# Minibinder substitutions against a Streptomyces DUF6919 protein

The target is a DUF6919 domain-containing protein from Streptomyces, possibly represented here by a single domain. Its site spans strands, helices and loops, mixing aromatic and aliphatic surface with charged side chains.

Target sequence: MPRSTARTWSAARTLSDLGELTAQWLEGSLATLPGGAYRGGPDEETGPLVPVLAALNRSGFVTLQSQPGYDGPAFDGRRWRQRAAVMCLTGAAGLQQLTRTAESAGLLLAAHRADRPGPVRDILVTTWGGNGHTGFGGRLRKSPIRREYAGCHRDAVRAAQDAHQVTVVDPCWGRDTLLWPELVRLLAAVPN

Starting minibinder, 85 residues: MRSLMEVLREYGARDGEFISAGFWRPNFIDFYSERSGRRVFLEEREYPRLYEVVRDFLRGRRIPSEEEARELLEALREIERRLRR

The predicted pose of the binder on its target:
């Protein structure tokens, strides 16, 4: 990791600081995530999501995983289906907001703390050739979170470890037109 | 192609079930070891080629070779041994 990027991440102290730097990485103004990860920026499929993801990160929702809805061929010609999904770290207010949004919009939600699992373990979000392939929403314990933010100040790591881990999924396979506008609407309602 | 699914069965995948292994965007891919009940982390920094292979498989861009799957299994077992010390 370049020394200037490492210095930038090491200066983060709060969940809000982690969000701002994640947004900068998404937008291309910060070269890597912590530890030199993702030097080339976000994955190609994430490009159209960058505006909503950056806004989430600047509004108290530090995103760790996301994918668009998709229904089409995989490289091998078999059917690849994705549910639109996002996983983030947030505070209690953010959890309440995401819960209300999910309930009103008919989205699935999984929520955990690093030291306390919630009732939903994880959610299937990808099938390949008709078979389940990957899920979102599994609980992260404190050690994986520390590794995620290697090189960050211990206060930032602690903030991430103490956060609510919230995953929201559009259950409709392939749909990419509900989750992201609902999140934009949520952000428009968030007090500064 | 049998070999990567066999590796994934040992580390969290089951026949007829989806893979619970989390692809984390930053530094590592997170596996659950059925054998030890612990999380095993394949770090990009330590295993850049295997990380890329698994990432591309999870993203539907690659079907790993038998040799790549064997190398992955050996790496995950090595990481797991270090956790037990």
């Amino acid at each position: 990791m370049p020394r200037s990027t490492a210095r930038t991440w090491s200066a983060a102290r709060t969940l809000s600081d982690l969000g701002e730097l994640t947004a900068q990485w998404l937008e291309g103004s910060l070269a890597t995530l912590p530890g030199g990860a993702y030097r080339g920026g976000p994955d190609e499929e994430t490009g159209p999501l960058v505006p909503v993801l950056a806004a989430l990160n600047r509004s108290g929702f530090v995103t760790l995983q996301s994918q668009p809805g998709y229904d089409g061929p995989a490289f091998d010609g078999r059917r690849w289906r994705q549910r639109a999904a996002v996983m983030c770290l947030t505070g209690a207010a953010g959890l309440q907001q995401l819960t209300r949004t999910a309930e009103s919009a008919g989205l699935l939600l999984a929520a955990h703390r690093a030291d306390r699992p919630g009732p939903v373990r994880d959610i299937l979000v990808t099938t390949w050739g008709g078979n389940g392939h990957t899920g979102f929403g599994g609980r992260l314990r404190k050690s994986p979170i520390r590794r995620e933010y290697a090189g960050c100040h211990r206060d930032a790591v602690r903030a991430a470890q103490d956060a609510h881990q919230v995953t929201v999924v559009d259950p409709c396979w392939g749909r990419d037109t509900l989750l992201w506008p609902e999140l934009v609407r949520l952000l428009a309602a968030v007090p500064n | 192609m049998r070999s990567l699914m066999e590796v994934l069965r040992e580390y969290g995948a089951r026949d007829g079930e989806f893979i619970s292994a989390g692809f984390w965007r930053p530094n590592f891919i997170d596996f659950y070891s059925e054998r030890s009940g612990r999380r095993v982390f394949l770090e990009e920094r330590e295993y850049p080629r295997l990380y890329e292979v698994v990432r591309d498989f999870l993203r539907g861009r690659r079907i790993p070779s038998e040799e790549e799957a064997r190398e992955l299994l050996e790496a995950l077992r090595e990481i797991e041994r270090r956790l037990r010390r």

All structures and outcomes here are computed predictions, untested by experiment. Each step modifies the incumbent, the best design so far. Residues belong to the binder unless marked as the target's.

## 1. F41P

F41, in strand 3, rests against target R147. With proline here, the modelled interface deteriorates sharply. The variant has no reliable pose, probably because proline both removes the aromatic contact and disrupts the strand's backbone hydrogen bonding.

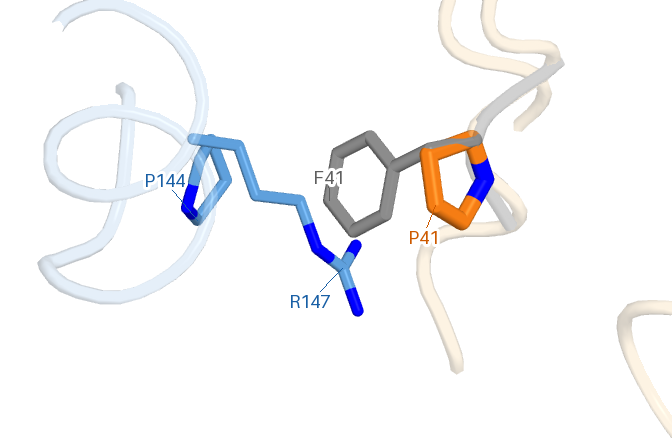
F41P overlaid on the earlier pose, with the old side chain gray, the new one orange, and target P144 and R147 blue. These views use one predicted model apiece and draw its polar contacts as dashes; the text goes by what most predictions agree on, which may be fewer bonds.

## 2. G22Y

G22, in the loop before strand 1, has no consistent target contact. The tyrosine variant is predicted to bind more weakly. It cannot be placed with confidence, suggesting that this position needs glycine's small size or backbone freedom.

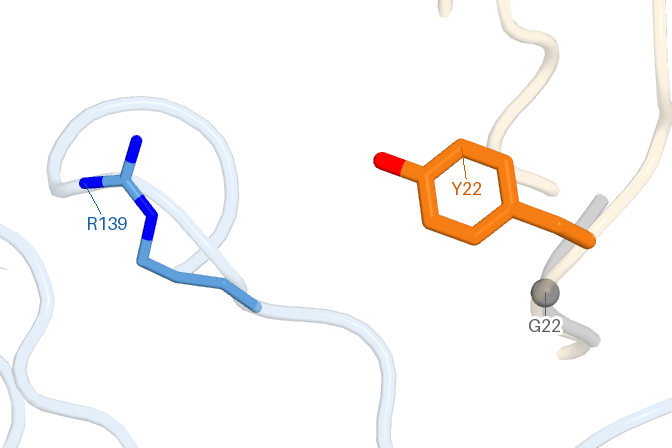
G22Y overlaid on the earlier pose, with target R139.

## 3. G60F

Loop residue G60 grazes target A74, F75, W80 and W128. Phenylalanine makes predicted binding much weaker. No dependable pose emerges, and there may be no room for another ring among these aromatics.

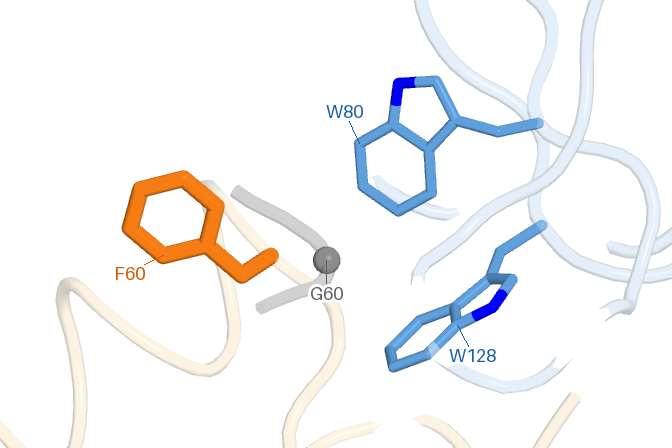
G60F overlaid on the earlier pose, with target W80 and W128.

## 4. N27G and L58M

Loop residue N27 touches target A37 and hydrogen-bonds to the backbone of target P34 and E148. In helix 2, the L58 backbone bonds to target H133. The modelled interface deteriorates greatly with the pair, and the binder's placement becomes uncertain. Losing the asparagine's bonds is a plausible cause, but neither substitution is tested alone.

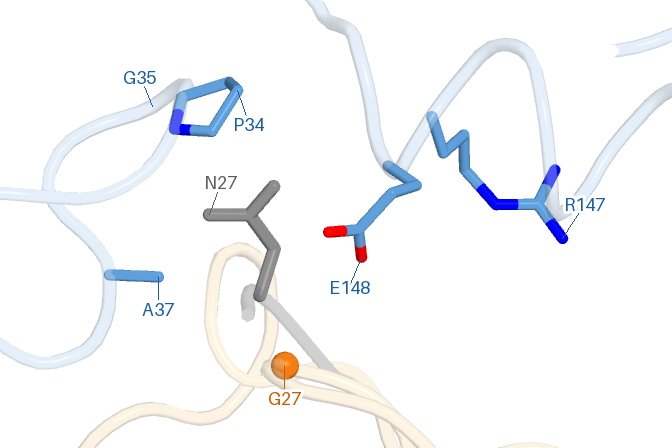
N27G with target P34, G35, A37, R147 and E148.

## 5. F18Y

F18 lies in a loop without a steady target partner. The tyrosine variant is predicted to bind more tightly and becomes the incumbent. In a shifted pose, Y18 lies against target D122, L124 and G132 through G135, while A21 gains a backbone-to-backbone hydrogen bond with target G135. The hydroxyl may suit this partly polar surface, though the benefit could also come from the repositioning.

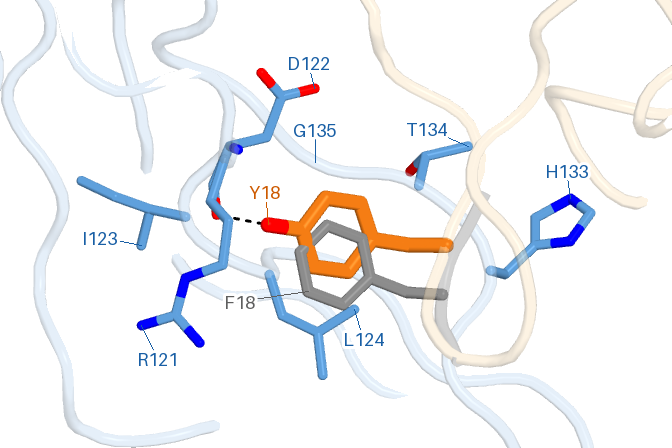
F18Y with target D122, L124, H133, T134 and G135.

## 6. R25Y

R25, in strand 1, leans on target L64 and forms a salt bridge with target E148. Predicted binding is far weaker after the substitution, and no convincing pose remains. Tyrosine offers hydrophobic surface but cannot replace the charge pair, which likely accounts for the loss.

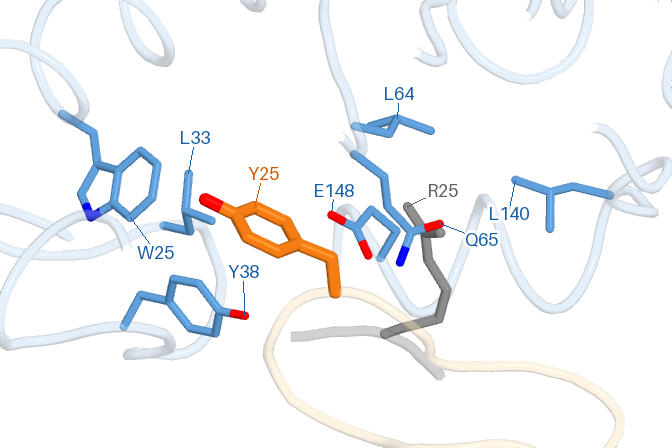
R25Y overlaid on the earlier pose, with target residues including L64 and E148.

## 7. F41H

In the incumbent, F41 covers target P144 and R147. The modelled interface deteriorates with histidine. H41 still touches target P144 and hydrogen-bonds to target R147, but the pose shifts and Y18 loses target D122, L124 and H133. A larger, nonpolar ring seems to suit this helix face better.

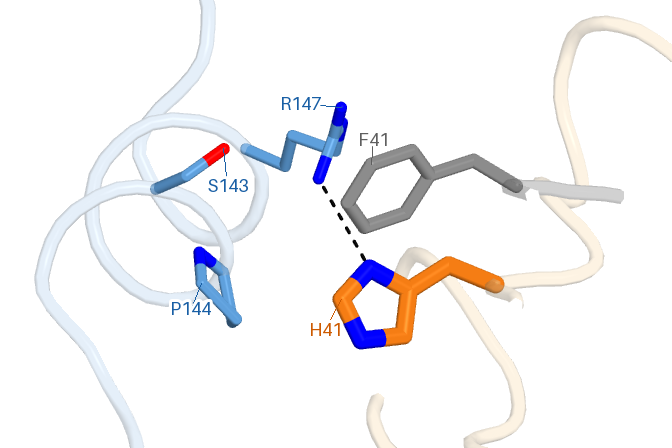
F41H with target S143, P144 and R147.

## 8. R59H

From helix 2, R59 hydrogen-bonds to target Y38 and makes a salt bridge with target D43. The histidine variant is predicted to bind more weakly. H59 only brushes target Y38, D43 and W80, and the binder's I19 loses its backbone bond to target H133. Histidine probably lacks the necessary reach and charge.

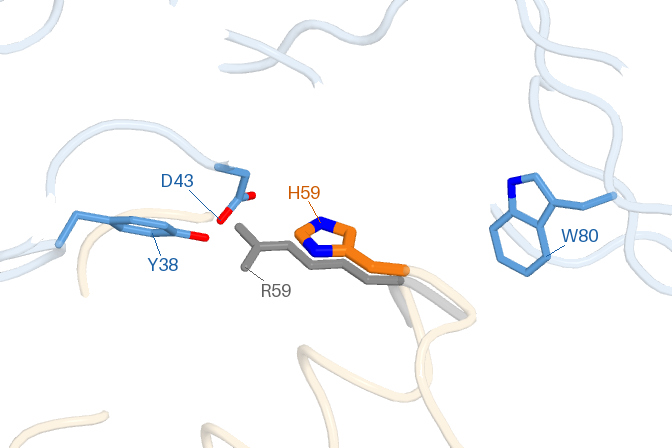
R59H with target Y38, D43 and W80.

## 9. R39D and R45E

R39, in strand 3, sits near the like charge of target R141, while loop residue R45 skims target G35. The modelled interface improves, and both substitutions carry forward. D39 forms a salt bridge with target R141 and touches target P144; E45 has no steady contact. As the pose shifts, F23 gains target L140 and Y18 loses target D122, L124 and H133. Turning repulsion into attraction is a likely explanation, although the two substitutions' contributions cannot be separated.

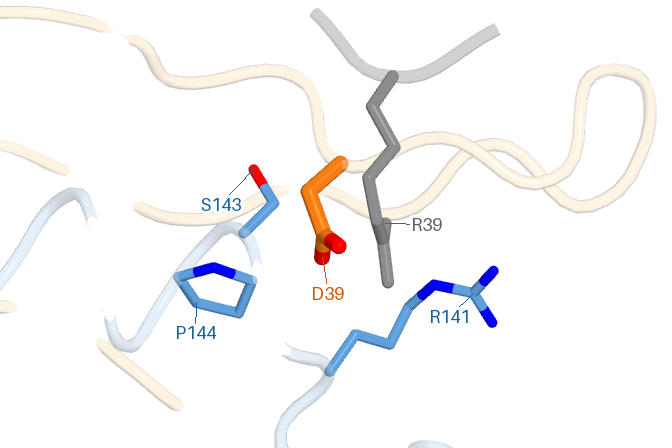
R39D with target R141, S143 and P144.

## 10. G60K and R61Y

G60 still borders the target's aromatic cluster, and its loop neighbour R61 lightly touches target F75. This variant is predicted to bind much more weakly and has no trustworthy pose. Crowding at position 60 would agree with step 3, but R61Y may contribute.

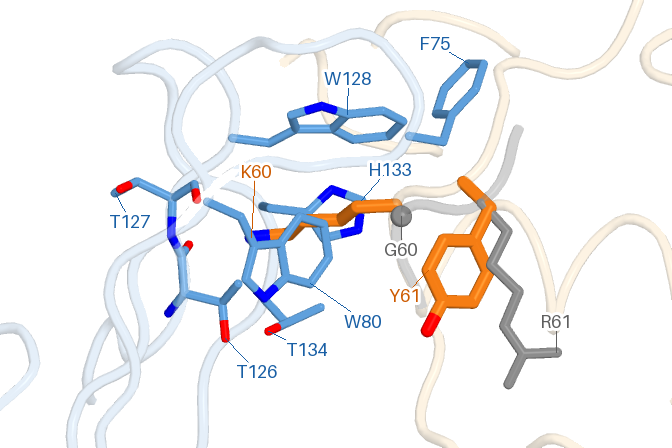
G60K and R61Y overlaid on the earlier pose, with target F75, W80, W128 and H133.

## 11. R61L

R61 makes only glancing contact with target F75. With leucine in its place, the modelled interface deteriorates. L61 is just as marginal, while Y32 loses target V120 and L58 loses its backbone bond to target H133. The local contacts do not explain the result.

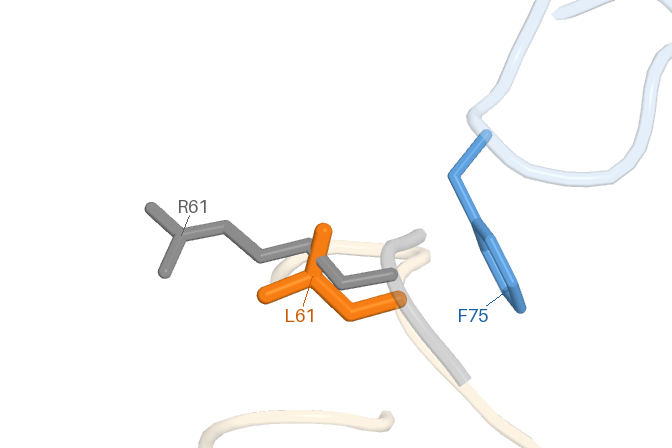
R61L with target F75.

## 12. D39W and L58S

D39 pairs with target R141 and touches target P144, while the L58 backbone bonds to target H133. Predicted binding weakens severely, leaving no reliable pose. Tryptophan removes the charge pair and serine may destabilize helix 2, so either or both could be responsible.

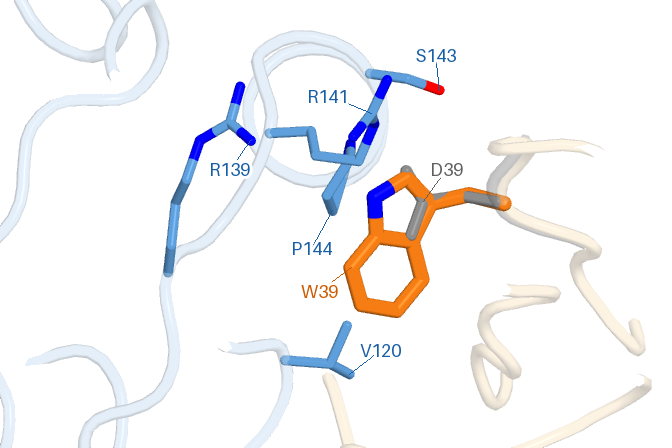
D39W overlaid on the earlier pose, with target V120, R139, R141, S143 and P144.

## 13. E44R

E44 occupies the loop after strand 3, with no lasting target contact. Arginine here is predicted to give tighter binding and joins the incumbent. R44 lies against target Y38. Elsewhere, F23 gains target M87, and W24 gains target F136 and a backbone hydrogen bond to target Q65. Arginine often interacts favourably with aromatic rings, and this contact may help seat strand 1.

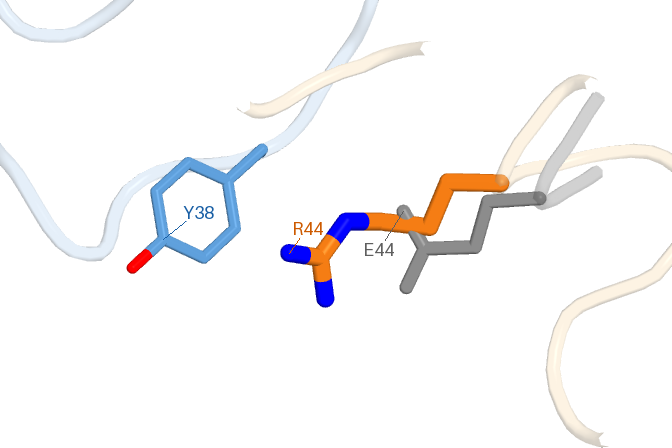
E44R with target Y38.

## 14. G60M

G60 now shares a backbone-to-backbone hydrogen bond with target F75. Methionine causes a large deterioration in the modelled interface. The binder moves, leaving M60 just within reach of target N131 and G132, and the binder's M1 loses target R78 and W128. As with the other replacements here, the loop probably cannot accommodate a large side chain in its original position.

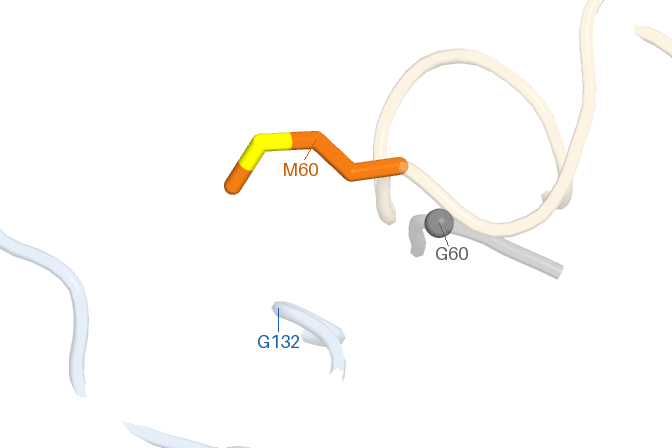
G60M with target G132, the old binder overlaid on the new pose.

## 15. R25Y and E43Y

R25 contacts target L64, bonds to its backbone and forms a salt bridge with target E148. E43, in strand 3, makes another with target R147. The double substitution is predicted to bind far more weakly. In a shifted pose, Y25 meets target L64, Q65 and L140, Y43 rests on target R147, and F23 loses target L64 and M87. Aromatic packing apparently fails to compensate for the charge pairs. R25Y alone is already very damaging in step 6, so the cost of E43Y is unclear.

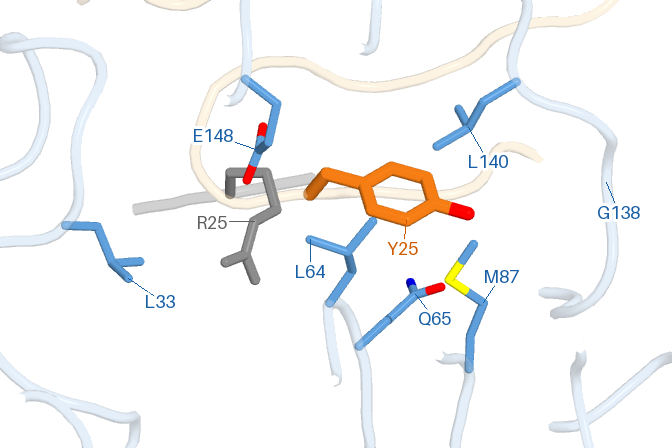
R25Y with target L64, Q65, M87, L140 and E148.

## What the predictions favor

The best design is the incumbent from step 13, carrying F18Y, R39D, E44R and R45E. Its modelled interface is confident and greatly improved over the start.

Final sequence: MRSLMEVLREYGARDGEYISAGFWRPNFIDFYSERSGRDVFLEREEYPRLYEVVRDFLRGRRIPSEEEARELLEALREIERRLRR

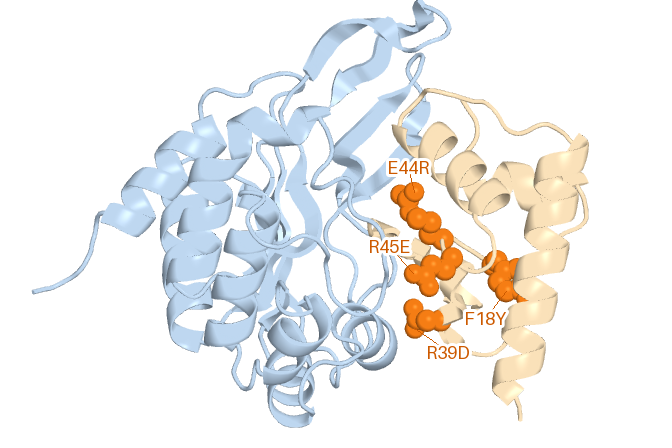
The final complex, with the target pale blue, the binder pale orange and side chains that differ from the start as orange spheres.

The predictions favor an interface built on aromatic and hydrophobic side chains. F23 and W24 cover a patch including target L64, Q65, M87, F136 and L140. F28 and F41 lie on the target helix around R147, while F57 and I63 meet target W128. Tyrosine is preferred to phenylalanine at position 18, although its initial contacts do not persist in the final model.

Around this core, the models favor complementary charges: R25 for target E148, E43 for target R147, and R59 for target D43. Arginine at 44 suits target Y38. Acidic residues at 39 and 45 are favored as a pair, though in the final model D39 retains only its contact with target P144, and E45 bonds to the backbone of target A37.

The predictions argue against proline or histidine at 41, aromatic replacements for the salt-bridging arginines, and leucine at 61. They also favor keeping glycine at 22 and 60, whose backbones bond to target Q65 and F75 respectively: every larger residue tried there weakens predicted binding.